Designing a Minibinder Against a Peptidoglycan Endopeptidase

The target is a peptidoglycan endopeptidase from Gammaproteobacteria, possibly a single domain of it. Its binding site is a hydrophobic helix face bordered by strands and loops that carry charged residues.

Target sequence: MCRKKPAARNARGFFIAGIFLHTLFLFGCSSQQTAPEATSPLASEVVFNAMQQAGKPYRYGGSSPQTGFDCSGLIQYTYRNAAGLAVPRTVSALYAAPYPTVNRQQLQSGDIVIFATGWRNKPDHAGIYVGEQRFVHAPSSGGKVRVDSLQSDYWNPRFLAGKRILRAQ

Starting binder, a three-helix design of 72 residues: ESEEDEEEEEELEEELEEAGEKAQGSGLEGKIAYLEARIKLFRFKFERGRATKDDAIILKLLIELVLKQALQ

Modelled complex:
Amino acid sequence: MCRKKPAARNARGFFIAGIFLHTLFLFGCSSQQTAPEATSPLASEVVFNAMQQAGKPYRYGGSSPQTGFDCSGLIQYTYRNAAGLAVPRTVSALYAAPYPTVNRQQLQSGDIVIFATGWRNKPDHAGIYVGEQRFVHAPSSGGKVRVDSLQSDYWNPRFLAGKRILRAQ
Amino acid sequence: ESEEDEEEEEELEEELEEAGEKAQGSGLEGKIAYLEARIKLFRFKFERGRATKDDAIILKLLIELVLKQALQ
């Protein structure tokens, strides 16, 4: 005579809670789980390379981890090394380039975020969007490559546009 | 902090730099190895009260990036 127990009844509390949570996830949350991340493999490589540069010094005109970075030099380095793409050297050229423009709600990892920090809303600063309303950049005032929030009191009102370099990929 | 701590931190930072160089273009395995090195440095700094909010944010974002890639 085989010993047989209904596993479902003997595993009541935790098993039932686990099943309900799993079932609810499949029925109610699957559409949210499939919301477009729009992250390409190249976008992941760009963001990973950019995050590796955190802590490297700022240097006016810099575009390498050995000498340091300015804001557009970080972007140029990251895209060249992680995606094999040449991008414009200056923020104004990046802003003017014929890349798709995205707004704050459309930002995806790897997108360029462009700011006006000075006079007359001129594009003069840029970084790489890394998700969760955050970006990696090389600010001259901070002296180092760092992560900042698009929702901070300083960066929020200075955001001009996102630029999507990897859309064609 | 002690001179031994500074030497160990420098060794961990060198280890992280080496892992980063190896991770470039290496796919998921290289990224995981880099993440392991970064966690090791973070833990060392955290235990000594020297981990910053930036250190934590960077680690969080890197973990999320690696997990997204692993789950594809």

The site centers on target F48 and M51, which binder Y34, I58, L61, L62 and L65 help cover. Around them, target E45, K56, E132 and R146 form salt bridges with the binder. All structures and all gains or losses in binding are computed predictions, with no measurement to confirm them. Each variant is made from the current lead and compared with it.

1. K31N, in helix 2, lowers predicted affinity. Asparagine still touches target F48 but loses the lysine's salt bridge to target E45, suggesting that a long, positive side chain suits this edge of the site. The starting design remains the lead.

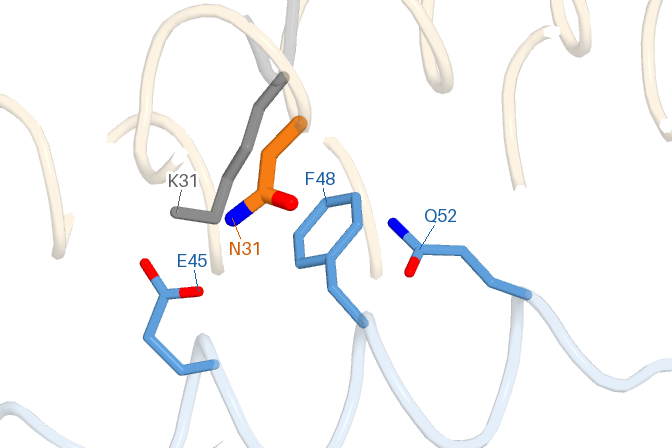
K31N near target E45, F48 and Q52, with the old side chain gray, the new one orange and target residues blue. Throughout, dashed lines are the polar contacts of just the one model drawn; the text counts only contacts that most of the models share.

2. L61F, in helix 3, is predicted to boost binding. Leucine meets only target M51, whereas phenylalanine also reaches V130, G131, E132 and R134, probably filling the space better. The binder shifts, and its Q24 and Y34 gain hydrogen bonds to target Y77 and the Q52 backbone, respectively. The mutation is carried forward.

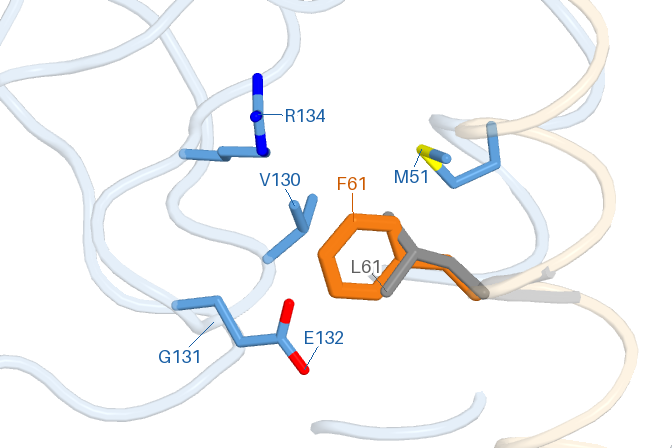
L61F among target M51, V130, G131, E132 and R134, with the old binder overlaid on the new pose.

3. With D54W, in helix 3, predicted binding is reduced. Aspartate only grazes target V147 in the current lead, while tryptophan rests against it. The binder also moves, so the bulky ring may be hard to accommodate.

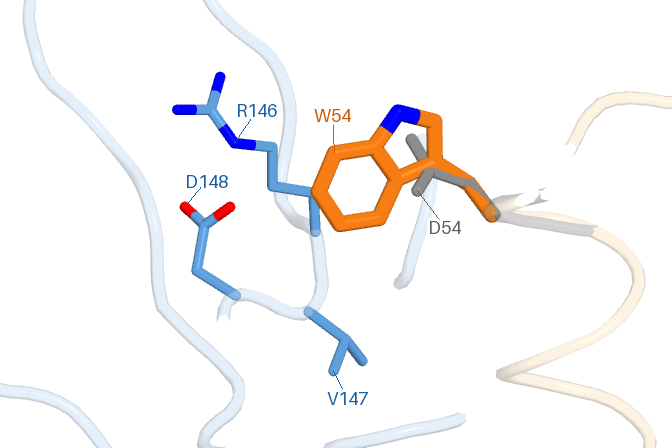
D54W beside target R146, V147 and D148, with the old binder overlaid on the new pose.

4. L12D, in helix 1, is predicted to diminish binding. Neither residue consistently touches the target, yet the pose changes and binder E17, G20 and Q24 lose their polar links to target K56, Q52 and Y77. Aspartate is a poor helix former and may unsettle this part of the scaffold.

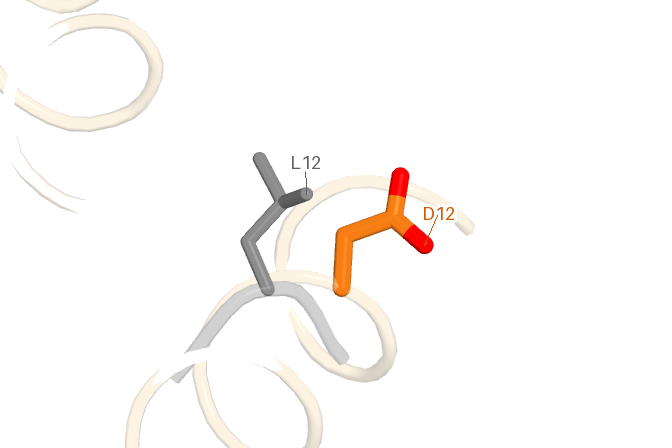
L12D, with the old binder overlaid on the new pose and no target residue close enough to draw.

5. L67M, in helix 3, leaves predicted binding essentially unchanged. Although the pose shifts, neither hydrophobic side chain makes lasting contact with the target. Leucine stays.

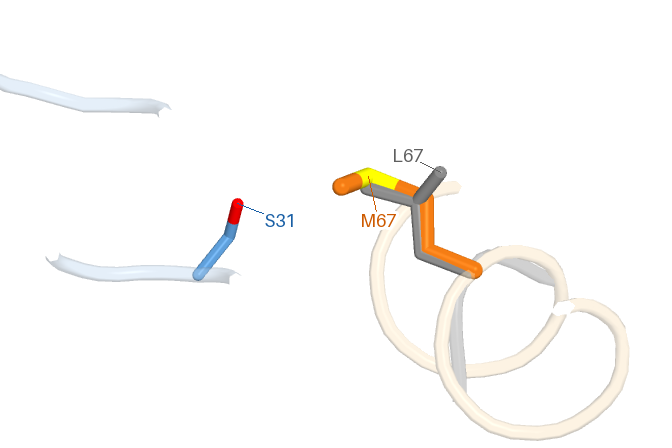
L67M near target S31, with the old binder overlaid on the new pose.

6. E10F, in helix 1, gives about the same predicted affinity. The ring, like the glutamate, finds no stable partner on the target, and it is not kept.

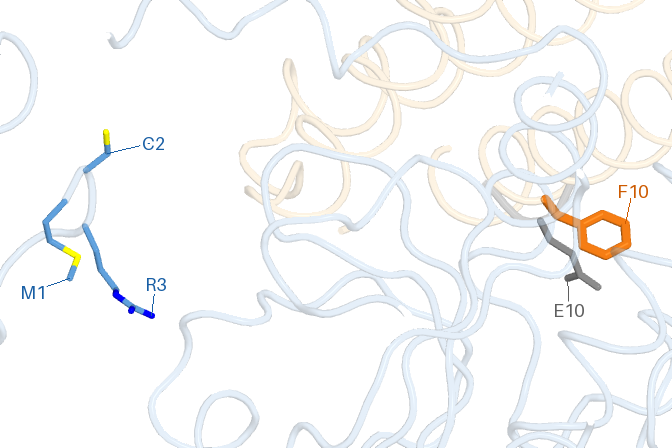
E10F with target M1, C2 and R3.

7. For L65R, in helix 3, predicted affinity is lower. Arginine retains contact with target S44 and V47 and adds a hydrogen bond to S109, but loses F48. Binder R38 also gains a bond to the target A54 backbone. These polar gains apparently cannot replace leucine's hydrophobic fit.

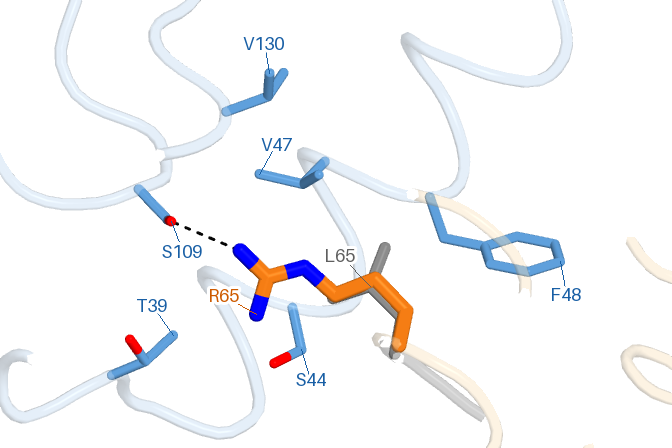
L65R among target S44, V47, F48 and S109.

8. E64D, in helix 3, makes little difference to predicted binding. The binder shifts, but the shorter side chain still places a negative charge near target E132, so any repulsion presumably persists. The current lead stands.

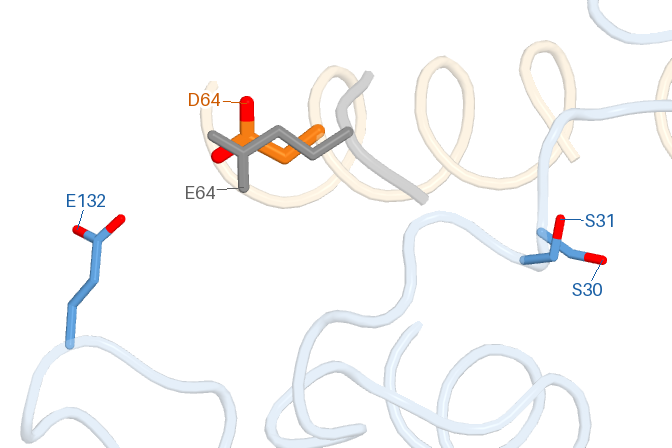
E64D near target S30, S31 and E132.

9. After E4A, predicted affinity is about level. This position, early in helix 1, has no persistent target contact with either side chain, and the mutation is dropped.

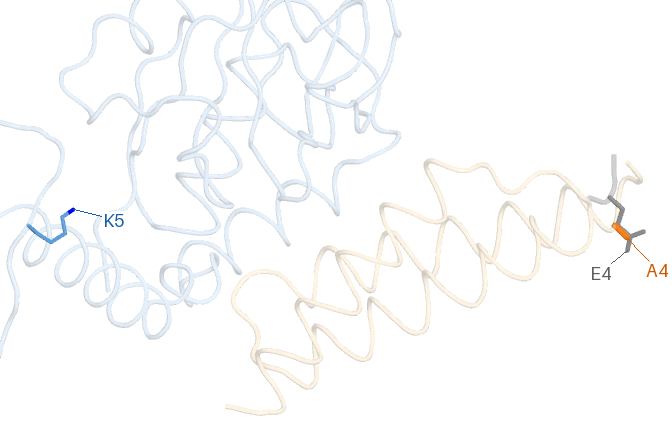
E4A near target K5.

10. L62F, in helix 3, improves predicted binding. Phenylalanine keeps leucine's contacts with target F48 and M51 and extends to Q52. As the binder resettles, its A23 meets target F48 and its Q24 exchanges target Y77 for E45, while binder G20 and Y34 lose hydrogen bonds to target Q52. Broader coverage of the target helix plausibly outweighs those losses. The current lead becomes L61F+L62F.

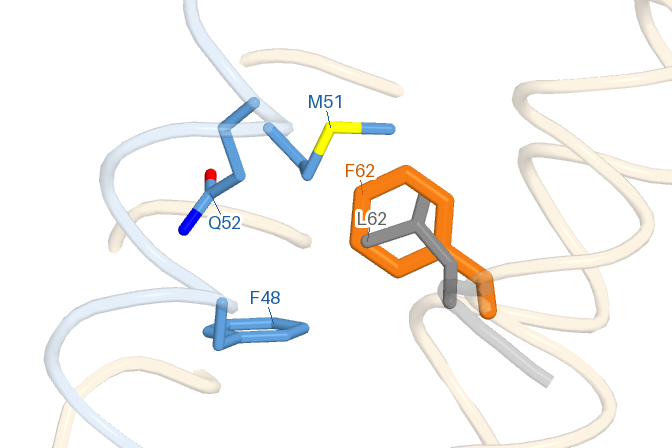
L62F with target F48, M51 and Q52.

11. Y34W, in helix 2, sharply reduces predicted binding. Both rings lie against target F48 and Q52, so the contacts do not explain the large drop. The bigger indole may simply fit poorly.

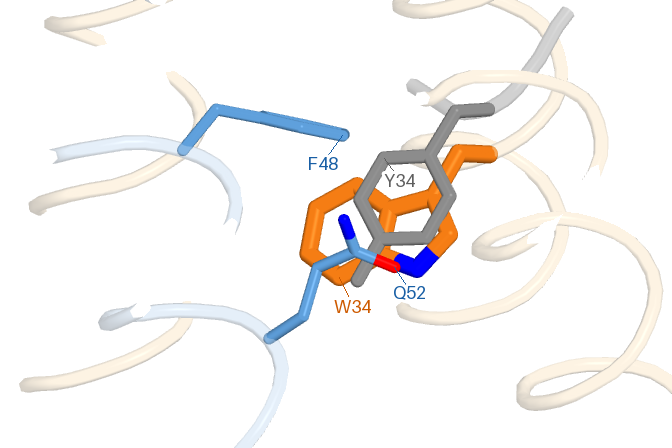
Y34W beside target F48 and Q52.

12. K31F is predicted to weaken binding. The ring touches target E45 and F48 but cannot form the salt bridge, and binder Q24 loses interactions with target E45, N49 and Q52. As with asparagine, the missing charge is a likely cause.

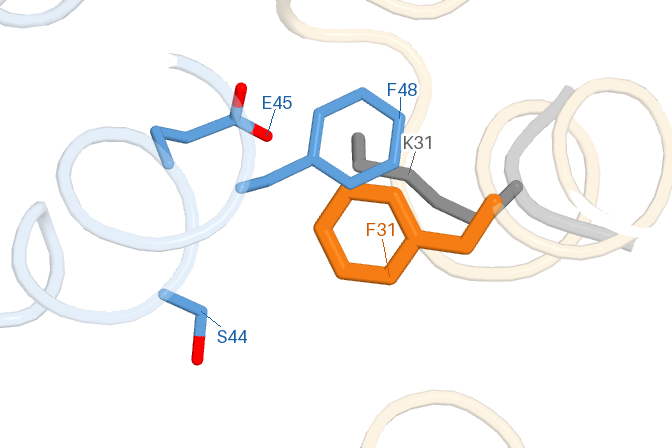
K31F near target S44, E45 and F48.

13. With D54Q, predicted affinity is higher. Aspartate has no dependable contact in the current lead, whereas glutamine lies against target R146 and hydrogen-bonds to the V147 backbone. A slender, flexible amide seems to suit this strand better than a short acid or bulky tryptophan. The current lead is now D54Q+L61F+L62F.

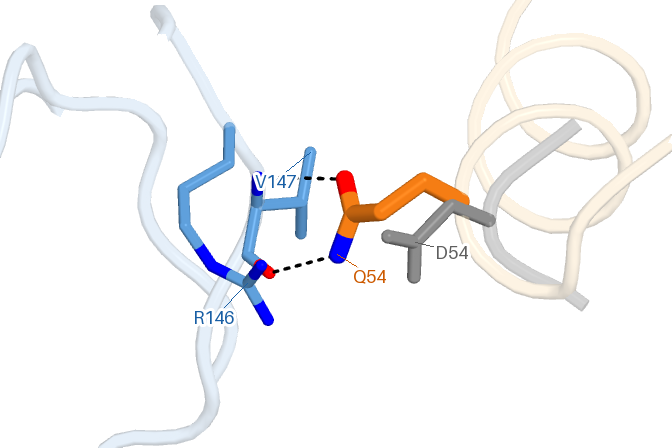
D54Q beside target R146 and V147.

14. A23R, in helix 1, leaves predicted affinity much as it was. Arginine keeps alanine's contact with target F48 and adds a salt bridge to E45 and a hydrogen bond to Q52. However, binder Q24 loses hydrogen bonds to target E45 and N49, so the changes may cancel. Alanine is retained.

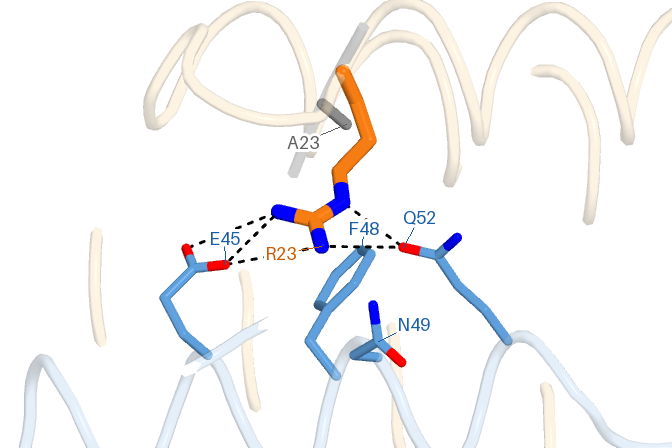
A23R among target E45, F48, N49 and Q52.

15. F62E is predicted to diminish binding. Glutamate loses target F48 and only brushes M51 and Q52, probably because a charge is ill suited to this largely nonpolar surface. In the shifted pose, binder F61 regains target G131, E132 and R134, but binder A23 loses target F48 and binder Q24 loses its bonds to target E45.

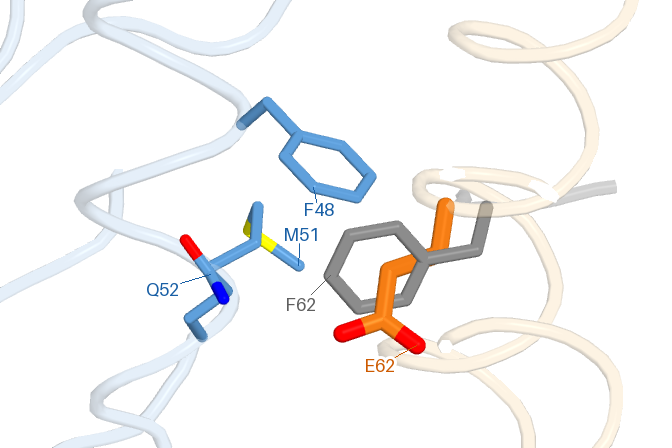
F62E with target F48, M51 and Q52.

16. K31P reduces predicted binding. Proline gives up the salt bridge to target E45 and scarcely reaches F48. Binder G20 recovers a hydrogen bond to target Q52, but binder Q24 loses those to target E45 and N49. Besides removing the charge, proline may distort helix 2.

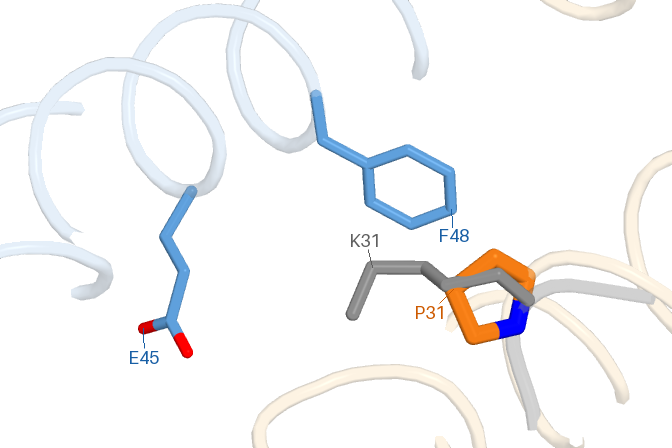
K31P near target E45 and F48.

17. With K68N, in helix 3, predicted binding is effectively unchanged. The lysine's salt bridge to target E37 disappears without replacement, suggesting that this pairing with a loop contributes little. The mutation is not adopted.

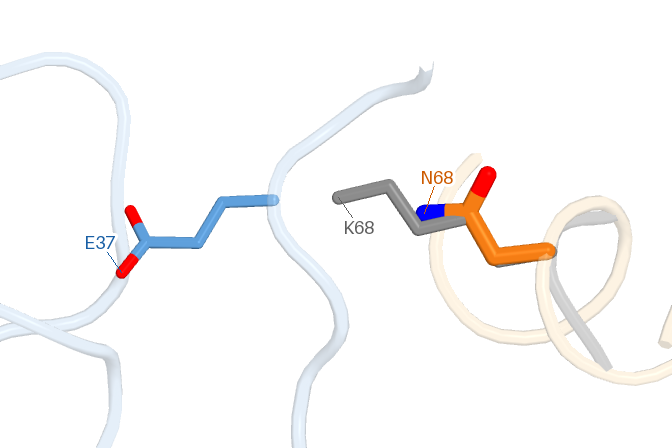
K68N near target E37.

The best design is D54Q+L61F+L62F, with a confidently modelled interface and predicted binding far better than that of the start.

Final sequence: ESEEDEEEEEELEEELEEAGEKAQGSGLEGKIAYLEARIKLFRFKFERGRATKQDAIILKFFIELVLKQALQ

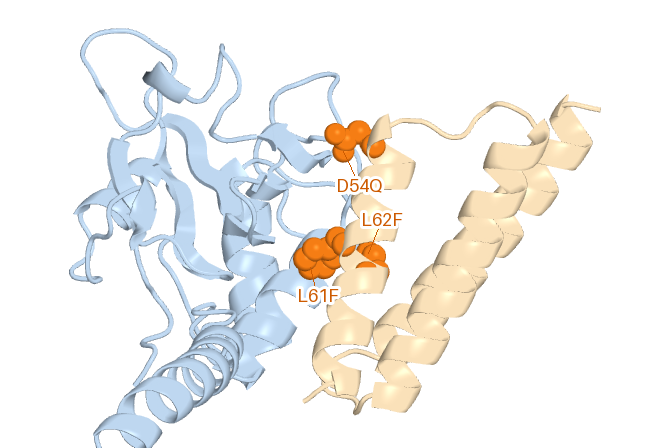
The final complex, with the target pale blue, the binder pale orange and the side chains of D54Q+L61F+L62F as orange spheres.

The predictions favor a binder that covers the target's hydrophobic helix face with aromatic rings: phenylalanine at binder position 61 against target V47, M51 and V130, and another at 62 against target F48, M51 and Q52. Binder Y34, I58 and L65 complete this patch. At its edges, the favored residues are lysine at 31, paired with target E45, and glutamine at 54, bonded to the target V147 backbone. Binder Q24 adds hydrogen bonds to target E45, N49 and Q52, although no variant tests it directly.

The predictions disfavor glutamate at binder position 62, arginine at 65, tryptophan at 54 and especially at 34, uncharged replacements at 31, and aspartate at scaffold position 12. Added contacts appear to help only when the side chain suits the local surface and does not cost its neighbors as much as it gains.